Client: What surface does the binder cover on this target, a glyoxalase/fosfomycin resistance/dioxygenase domain-containing protein from Actinomycetes?

Consultant: Its two helices lie across several strands, a short helix and neighbouring loops, a surface rich in aromatics, methionines and histidines. All structures and binding outcomes here are computed, and none is measured.

Client: The target sequence is: MTVQLRAYLNFPGTTREALETYRDIFGGELILSTFGEFHAVPEGHEAAGKIMHAELTTEHFVLNAADAIPDMHPVTIGDNVNLALMGTGEEDLAALTAIFDRLAEGGEVEMPLQKQIWGDVYGAVVDRFAMHWMINVGGVGGDRGDAAGEEQAAPVADPTR

The starting binder is: SKKEEMKEFMREAIEELREELMETFKELEEAKDDDEEKEELKEKVRKLIYLLNAALMYYYYLQ

A model of the two together, with the target as the first chain:
Amino acid sequence: MTVQLRAYLNFPGTTREALETYRDIFGGELILSTFGEFHAVPEGHEAAGKIMHAELTTEHFVLNAADAIPDMHPVTIGDNVNLALMGTGEEDLAALTAIFDRLAEGGEVEMPLQKQIWGDVYGAVVDRFAMHWMINVGGVGGDRGDAAGEEQAAPVADPTR
Amino acid sequence: SKKEEMKEFMREAIEELREELMETFKELEEAKDDDEEKEELKEKVRKLIYLLNAALMYYYYLQ
Repeated sequence: MTVQLRAYLNFPGTTREALETYRDIFGGELILSTFGEFHAVPEGHEAAGKIMHAELTTEHFVLNAADAIPDMHPVTIGDNVNLALMGTGEEDLAALTAIFDRLAEGGEVEMPLQKQIWGDVYGAVVDRFAMHWMINVGGVGGDRGDAAGEEQAAPVADPTR
Repeated sequence: SKKEEMKEFMREAIEELREELMETFKELEEAKDDDEEKEELKEKVRKLIYLLNAALMYYYYLQ
């Protein structure tokens, strides 16, 4: 079975700027097709410059996107979906910290990217295109396995069992 | 190859969808005061855009 999950994003006219920004942040190859360039609308139609279909292929994931068309394919910007970037180790921490800072430009940091009590570095940001991102980096500082082993010895026995 | 045969099939399907989408937009512009016809054509545009997006996603996946 070759099932894949893909995010297909719909923006209210800002798809080109959003995906060009994401390509600058994540790298990769960006394909953009407007309704006009694809010859999918009559000449002079107001949708001619809108993105009919876009694909950003990065080293790690693929994003698809398109512009909404008012009255036909409207979009409501919500807050119930987050895109999560997961990493491990110091190299990923450095890369994802830079990515977090870039996503935060013109946006709003919901949770500062910081080490949490369970050992991971975690943060959350809403970028200037209203996309919600979470970043989690595990395996930093080398403390996860050692702490788990010592905790395992102490709390394994439950006297009520 | 089967991959190249599928790419050619998808190219033809995409062209047919493109042509139908263009024609549907033209029909929508020509629909004057018939609100019911306009709503039916807008729904058809929406469905054609969904189909084109899906076809293009698959076409580029085959690359």

What does the binder mutant M22→F/Y61→F do?

Consultant: Predicted affinity is essentially unchanged, so the start remains the running best. Binder F22 keeps methionine's packing on target A40, V41 and P42, and trades contact with H39 for a backbone hydrogen bond to A40. Binder F61 settles against target Q4, which tyrosine only grazes.

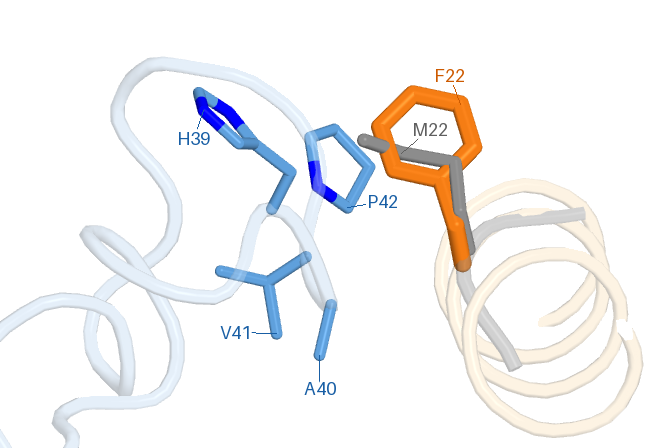
M22→F beside target H39, A40, V41 and P42, with the old side chain gray, the new one orange and target residues blue. In every panel, a dashed line is a polar contact in that particular model; some don't hold up in repeat predictions, and the text doesn't count them.

Client: And N53→Q/M57→V?

Consultant: Predicted affinity increases, making this the running best. Both positions still pack on target Y8. The longer glutamine hydrogen-bonds to the target's M52 backbone instead of Y8, while the smaller valine gives up target N64. The extra reach may help, but the two mutations aren't tested separately.

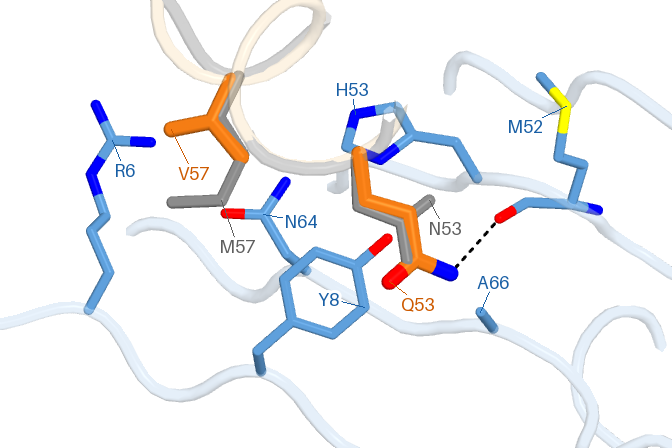
N53→Q/M57→V with target Y8, M52, H53 and N64.

Client: What about R18→N/M22→F/V57→A?

Consultant: Predicted affinity decreases, and the model finds no reliable binding arrangement. In the running best, binder R18 lies against target F38 and hydrogen-bonds to the H39 backbone, and binder V57 covers target Y8. Since F22 is tolerated in the first mutant, shortening those two is the likelier cause.

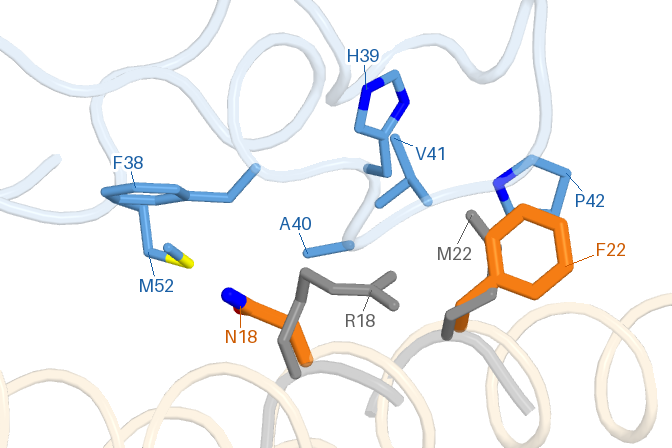
R18→N and M22→F near target F38, H39, A40, V41 and P42.

Client: How does M22→F/R46→D/Y60→E fare?

Consultant: It increases predicted affinity, and all three carry forward. F22 again makes its backbone bond to target A40. Binder D46 hydrogen-bonds to target H73, replacing arginine's bond to the M72 backbone. Binder E60 loses tyrosine's packing on target I31 and H53 and sits near the like-charged E55, so the gain may come despite it.

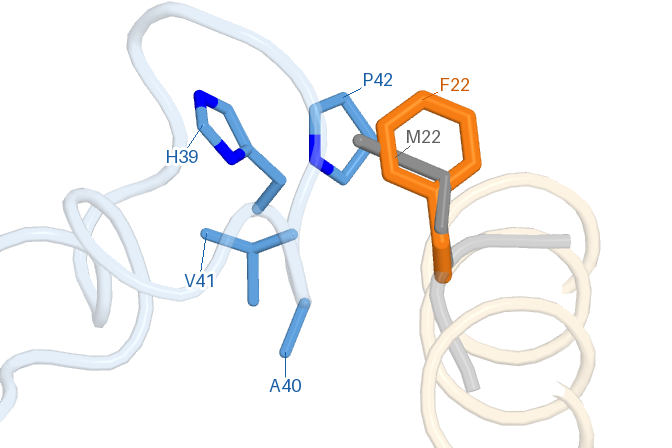
M22→F against target H39, A40, V41 and P42.

Client: F25→W/L56→W/E60→D?

Consultant: Here predicted affinity decreases. Binder W25 adds contacts with target F35, A47 and I69, binder W56 adds target M52, and binder D60 hydrogen-bonds to target H53. The contacts don't explain the loss, though two tryptophans may crowd sites already filled.

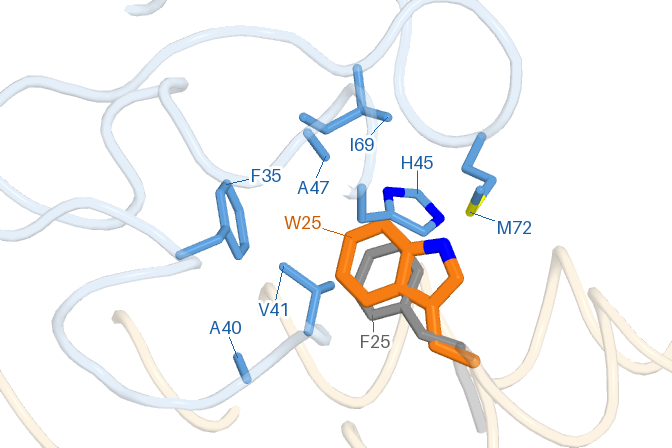
F25→W among target F35, V41, H45, A47, I69 and M72.

Client: What happens with K7→I/K47→Y/Y61→F?

Consultant: Predicted affinity increases, and this becomes the running best. Binder positions 7 and 47 have no lasting contact with the target before or after, and either ring at 61 rests on target Q4. The interface offers no clear explanation.

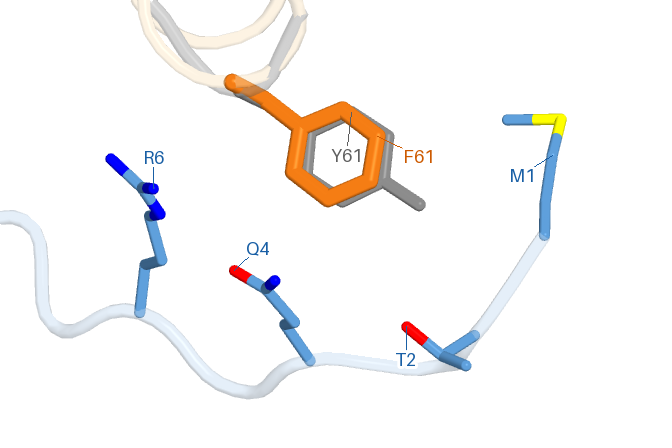
Y61→F near target M1, T2, Q4 and R6.

Client: And E29→V/F61→L?

Consultant: That pair decreases predicted affinity. Valine cannot make the hydrogen bond that binder E29 forms with target H45, and leucine only brushes target Q4, where phenylalanine packs. Either loss at the edge of the site could be responsible.

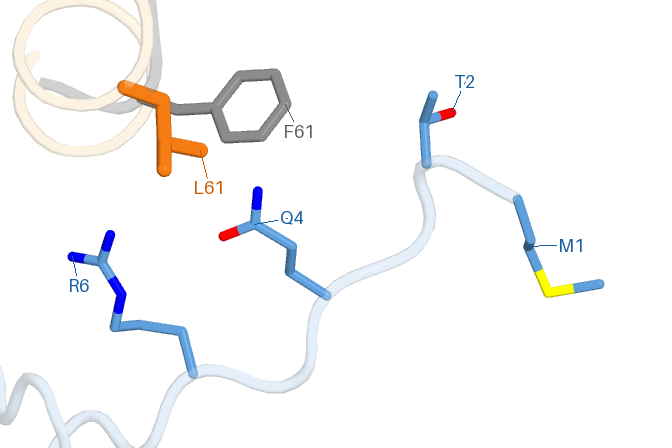
F61→L near target M1, T2, Q4 and R6.

Client: What does D46→H/Q53→K do?

Consultant: Predicted affinity decreases sharply. Binder H46 touches target H73 without aspartate's hydrogen bond. Binder K53 stays on target Y8 but bonds to N10 instead of the M52 backbone. Those particular hydrogen bonds may matter, or the shift toward positive charge may be unwelcome.

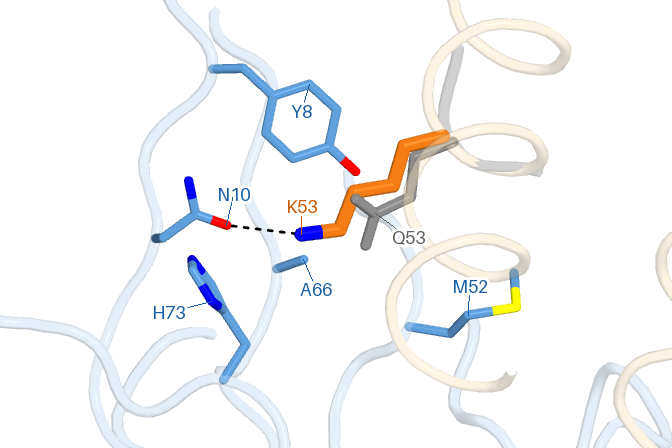
Q53→K with target Y8, N10, M52, A66 and H73.

Client: How about V45→N/E60→S?

Consultant: There is a large decrease in predicted affinity. Binder N45 puts a polar amide against the greasy target M72, and binder L28 and I49 lose their contacts with target M72 and H73, respectively. Serine hydrogen-bonds to target E55 but forfeits the bonds that binder E60 makes to target H53 and N64 in the running best. Both changes could contribute.

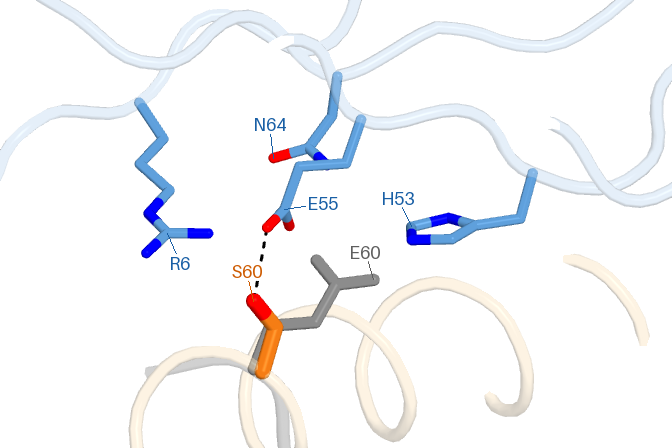
E60→S with target R6, H53, E55 and N64.

Client: And E29→D/E60→R?

Consultant: Predicted affinity decreases. Binder R60 forms a salt bridge with target E55, but the bonds to target H53 and N64 disappear. The shorter binder D29 also loses the bond to target H45. Pairing the charges apparently doesn't cover those combined losses.

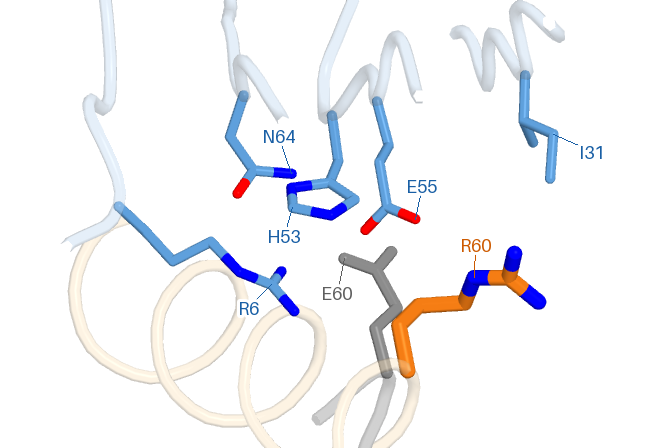
E60→R with target R6, I31, H53, E55 and N64.

Client: What about R18→K/F22→G/L52→I?

Consultant: Predicted affinity decreases steeply. Lysine keeps target F38 but loses arginine's bond to the H39 backbone. Glycine has no side chain to cover target A40, V41 and P42, and may loosen the helix. Binder I52 retains leucine's partners, target F38 and M52, so suspicion falls on the other two.

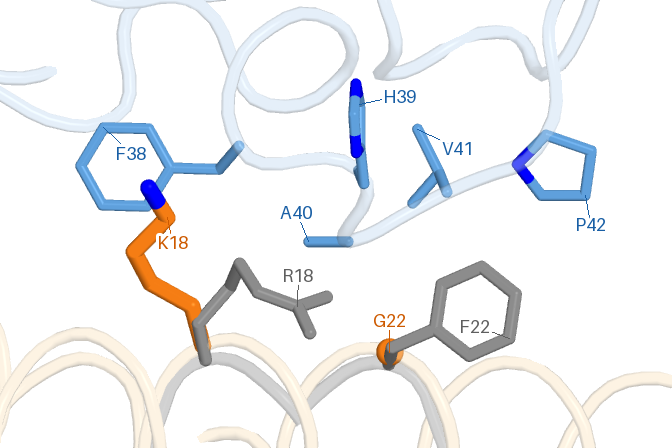
R18→K and F22→G along target F38, H39, A40, V41 and P42.

Client: Y50→P/L51→K?

Consultant: Predicted affinity increases, and both are kept. Binder P50 packs on target H73, which tyrosine hardly reaches, while position 51 stays clear of the target. Proline usually strains a helix, and binder E60 loses its bond to target N64, so the new packing is only a tentative explanation.

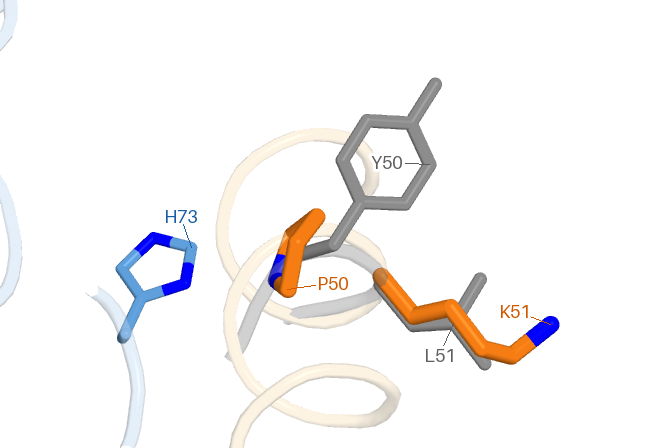
Y50→P/L51→K with target H73.

Client: How does I49→L/F61→Y compare?

Consultant: It decreases predicted affinity. Binder L49 keeps target F35 but loses H73, as does binder P50. Tyrosine still rests on target Q4, which suggests that isoleucine's branched shape is the greater loss, though the mutations come together.

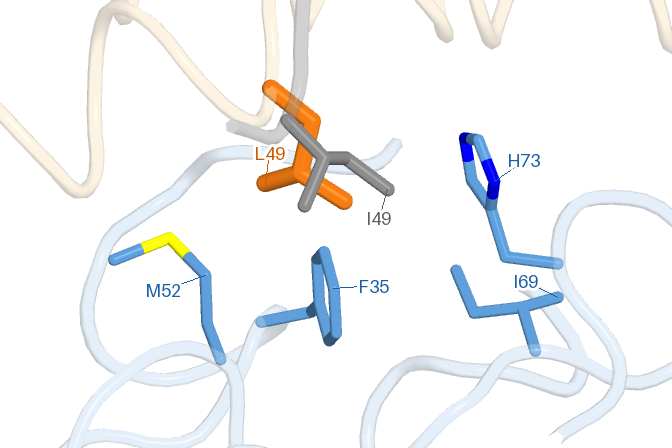
I49→L with target F35, M52, I69 and H73.

Client: And F25→R/F61→I?

Consultant: Predicted affinity decreases greatly, with no dependable model of the complex. Binder F25 normally nestles among target V41, H45 and M72, a largely nonpolar spot where a charge would probably be costly. Removing the ring beside target Q4 may add to that.

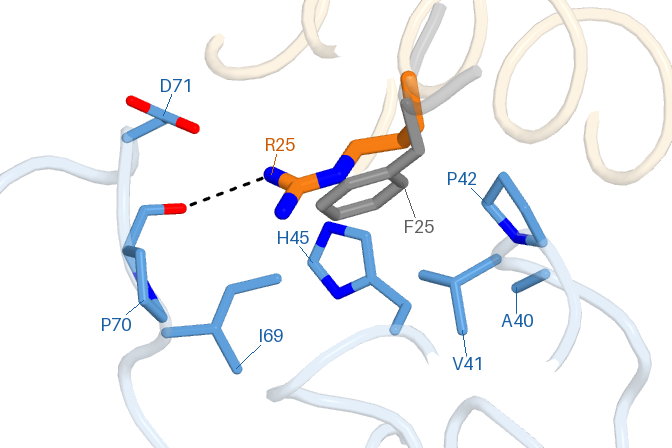
F25→R near target V41, P42, H45 and I69.

Client: What does L21→P/E60→H do?

Consultant: The decrease in predicted affinity is large, and the binder's placement becomes uncertain. Binder L21 normally rests on target A40, and a proline midway along the first helix could bend that whole binding face. Replacing binder E60 also puts its bond to target H53 at risk.

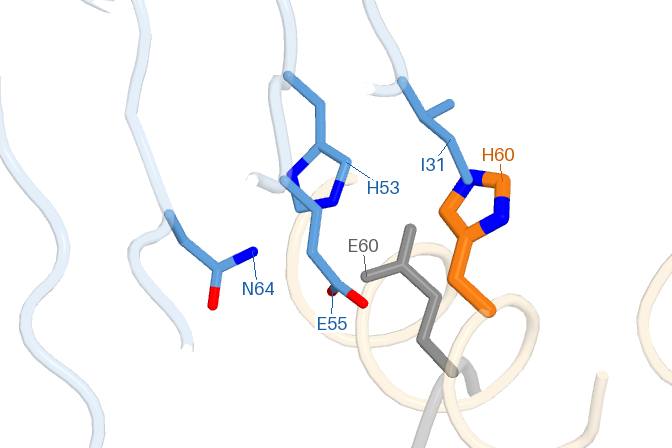
E60→H near target I31, H53, E55 and N64.

Client: K2→R/K26→E/Y58→K?

Consultant: Predicted affinity decreases. Binder E26 packs on target P42, which lysine only skims, and positions 2 and 58 make no persistent target contact either way. The contacts leave this result unexplained.

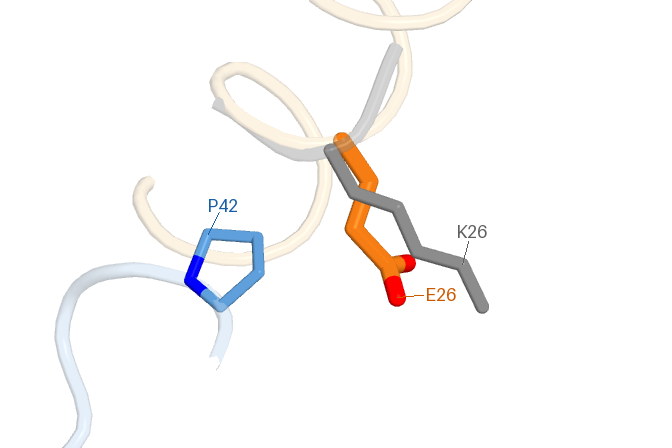
K26→E beside target P42.

Client: And A13→K/V45→I?

Consultant: Predicted affinity increases, giving a new running best. Binder I45 packs on target M72 as valine does, and its extra carbon plausibly fits better. Binder position 13 stays off the target, though an indirect contribution is possible.

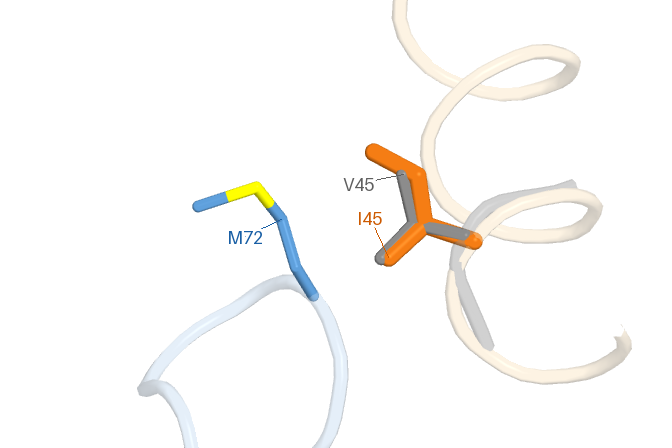
V45→I against target M72.

Client: Which design is best overall?

Consultant: That one, with a confidently modelled interface and predicted affinity far above the start. Its sequence is: SKKEEMIEFMREKIEELREELFETFKELEEAKDDDEEKEELKEKIDYLIPKLQAALVYYEFLQ

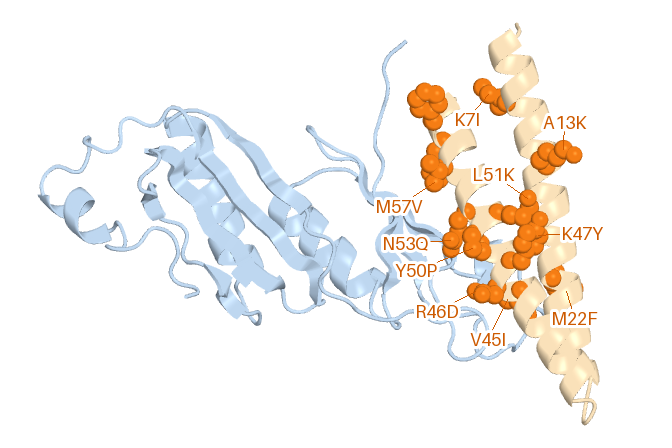
The final complex, target pale blue and binder pale orange, with side chains that differ from the start as orange spheres.

Client: So what does this target want from a binder?

Consultant: The predictions favor a hydrophobic face with a few well-placed hydrogen bonds, though grouped mutations make each position's share an inference. On the first helix, binder I14, L21, F22 and F25 cover target F38 through P42, and methionine also serves at 22. On the second, branched I45 and I49 suit target M72, F35 and H73, with P50 alongside. Binder L52 and L56 meet target F38 and M52, binder V57 meets target Y8, and binder F61 meets target Q4.

For polar contacts, they favor binder R18 and Q53 reaching the target's H39 and M52 backbones, and acidic binder E29, D46 and E60 facing target H45, H73 and H53, respectively.

They argue against charged or polar side chains at binder 25 and 45, glycine at 22, proline at 21, shorter residues at 18 and 29, and paired tryptophans at 25 and 56. Extra contacts or a new salt bridge do not by themselves ensure higher predicted affinity.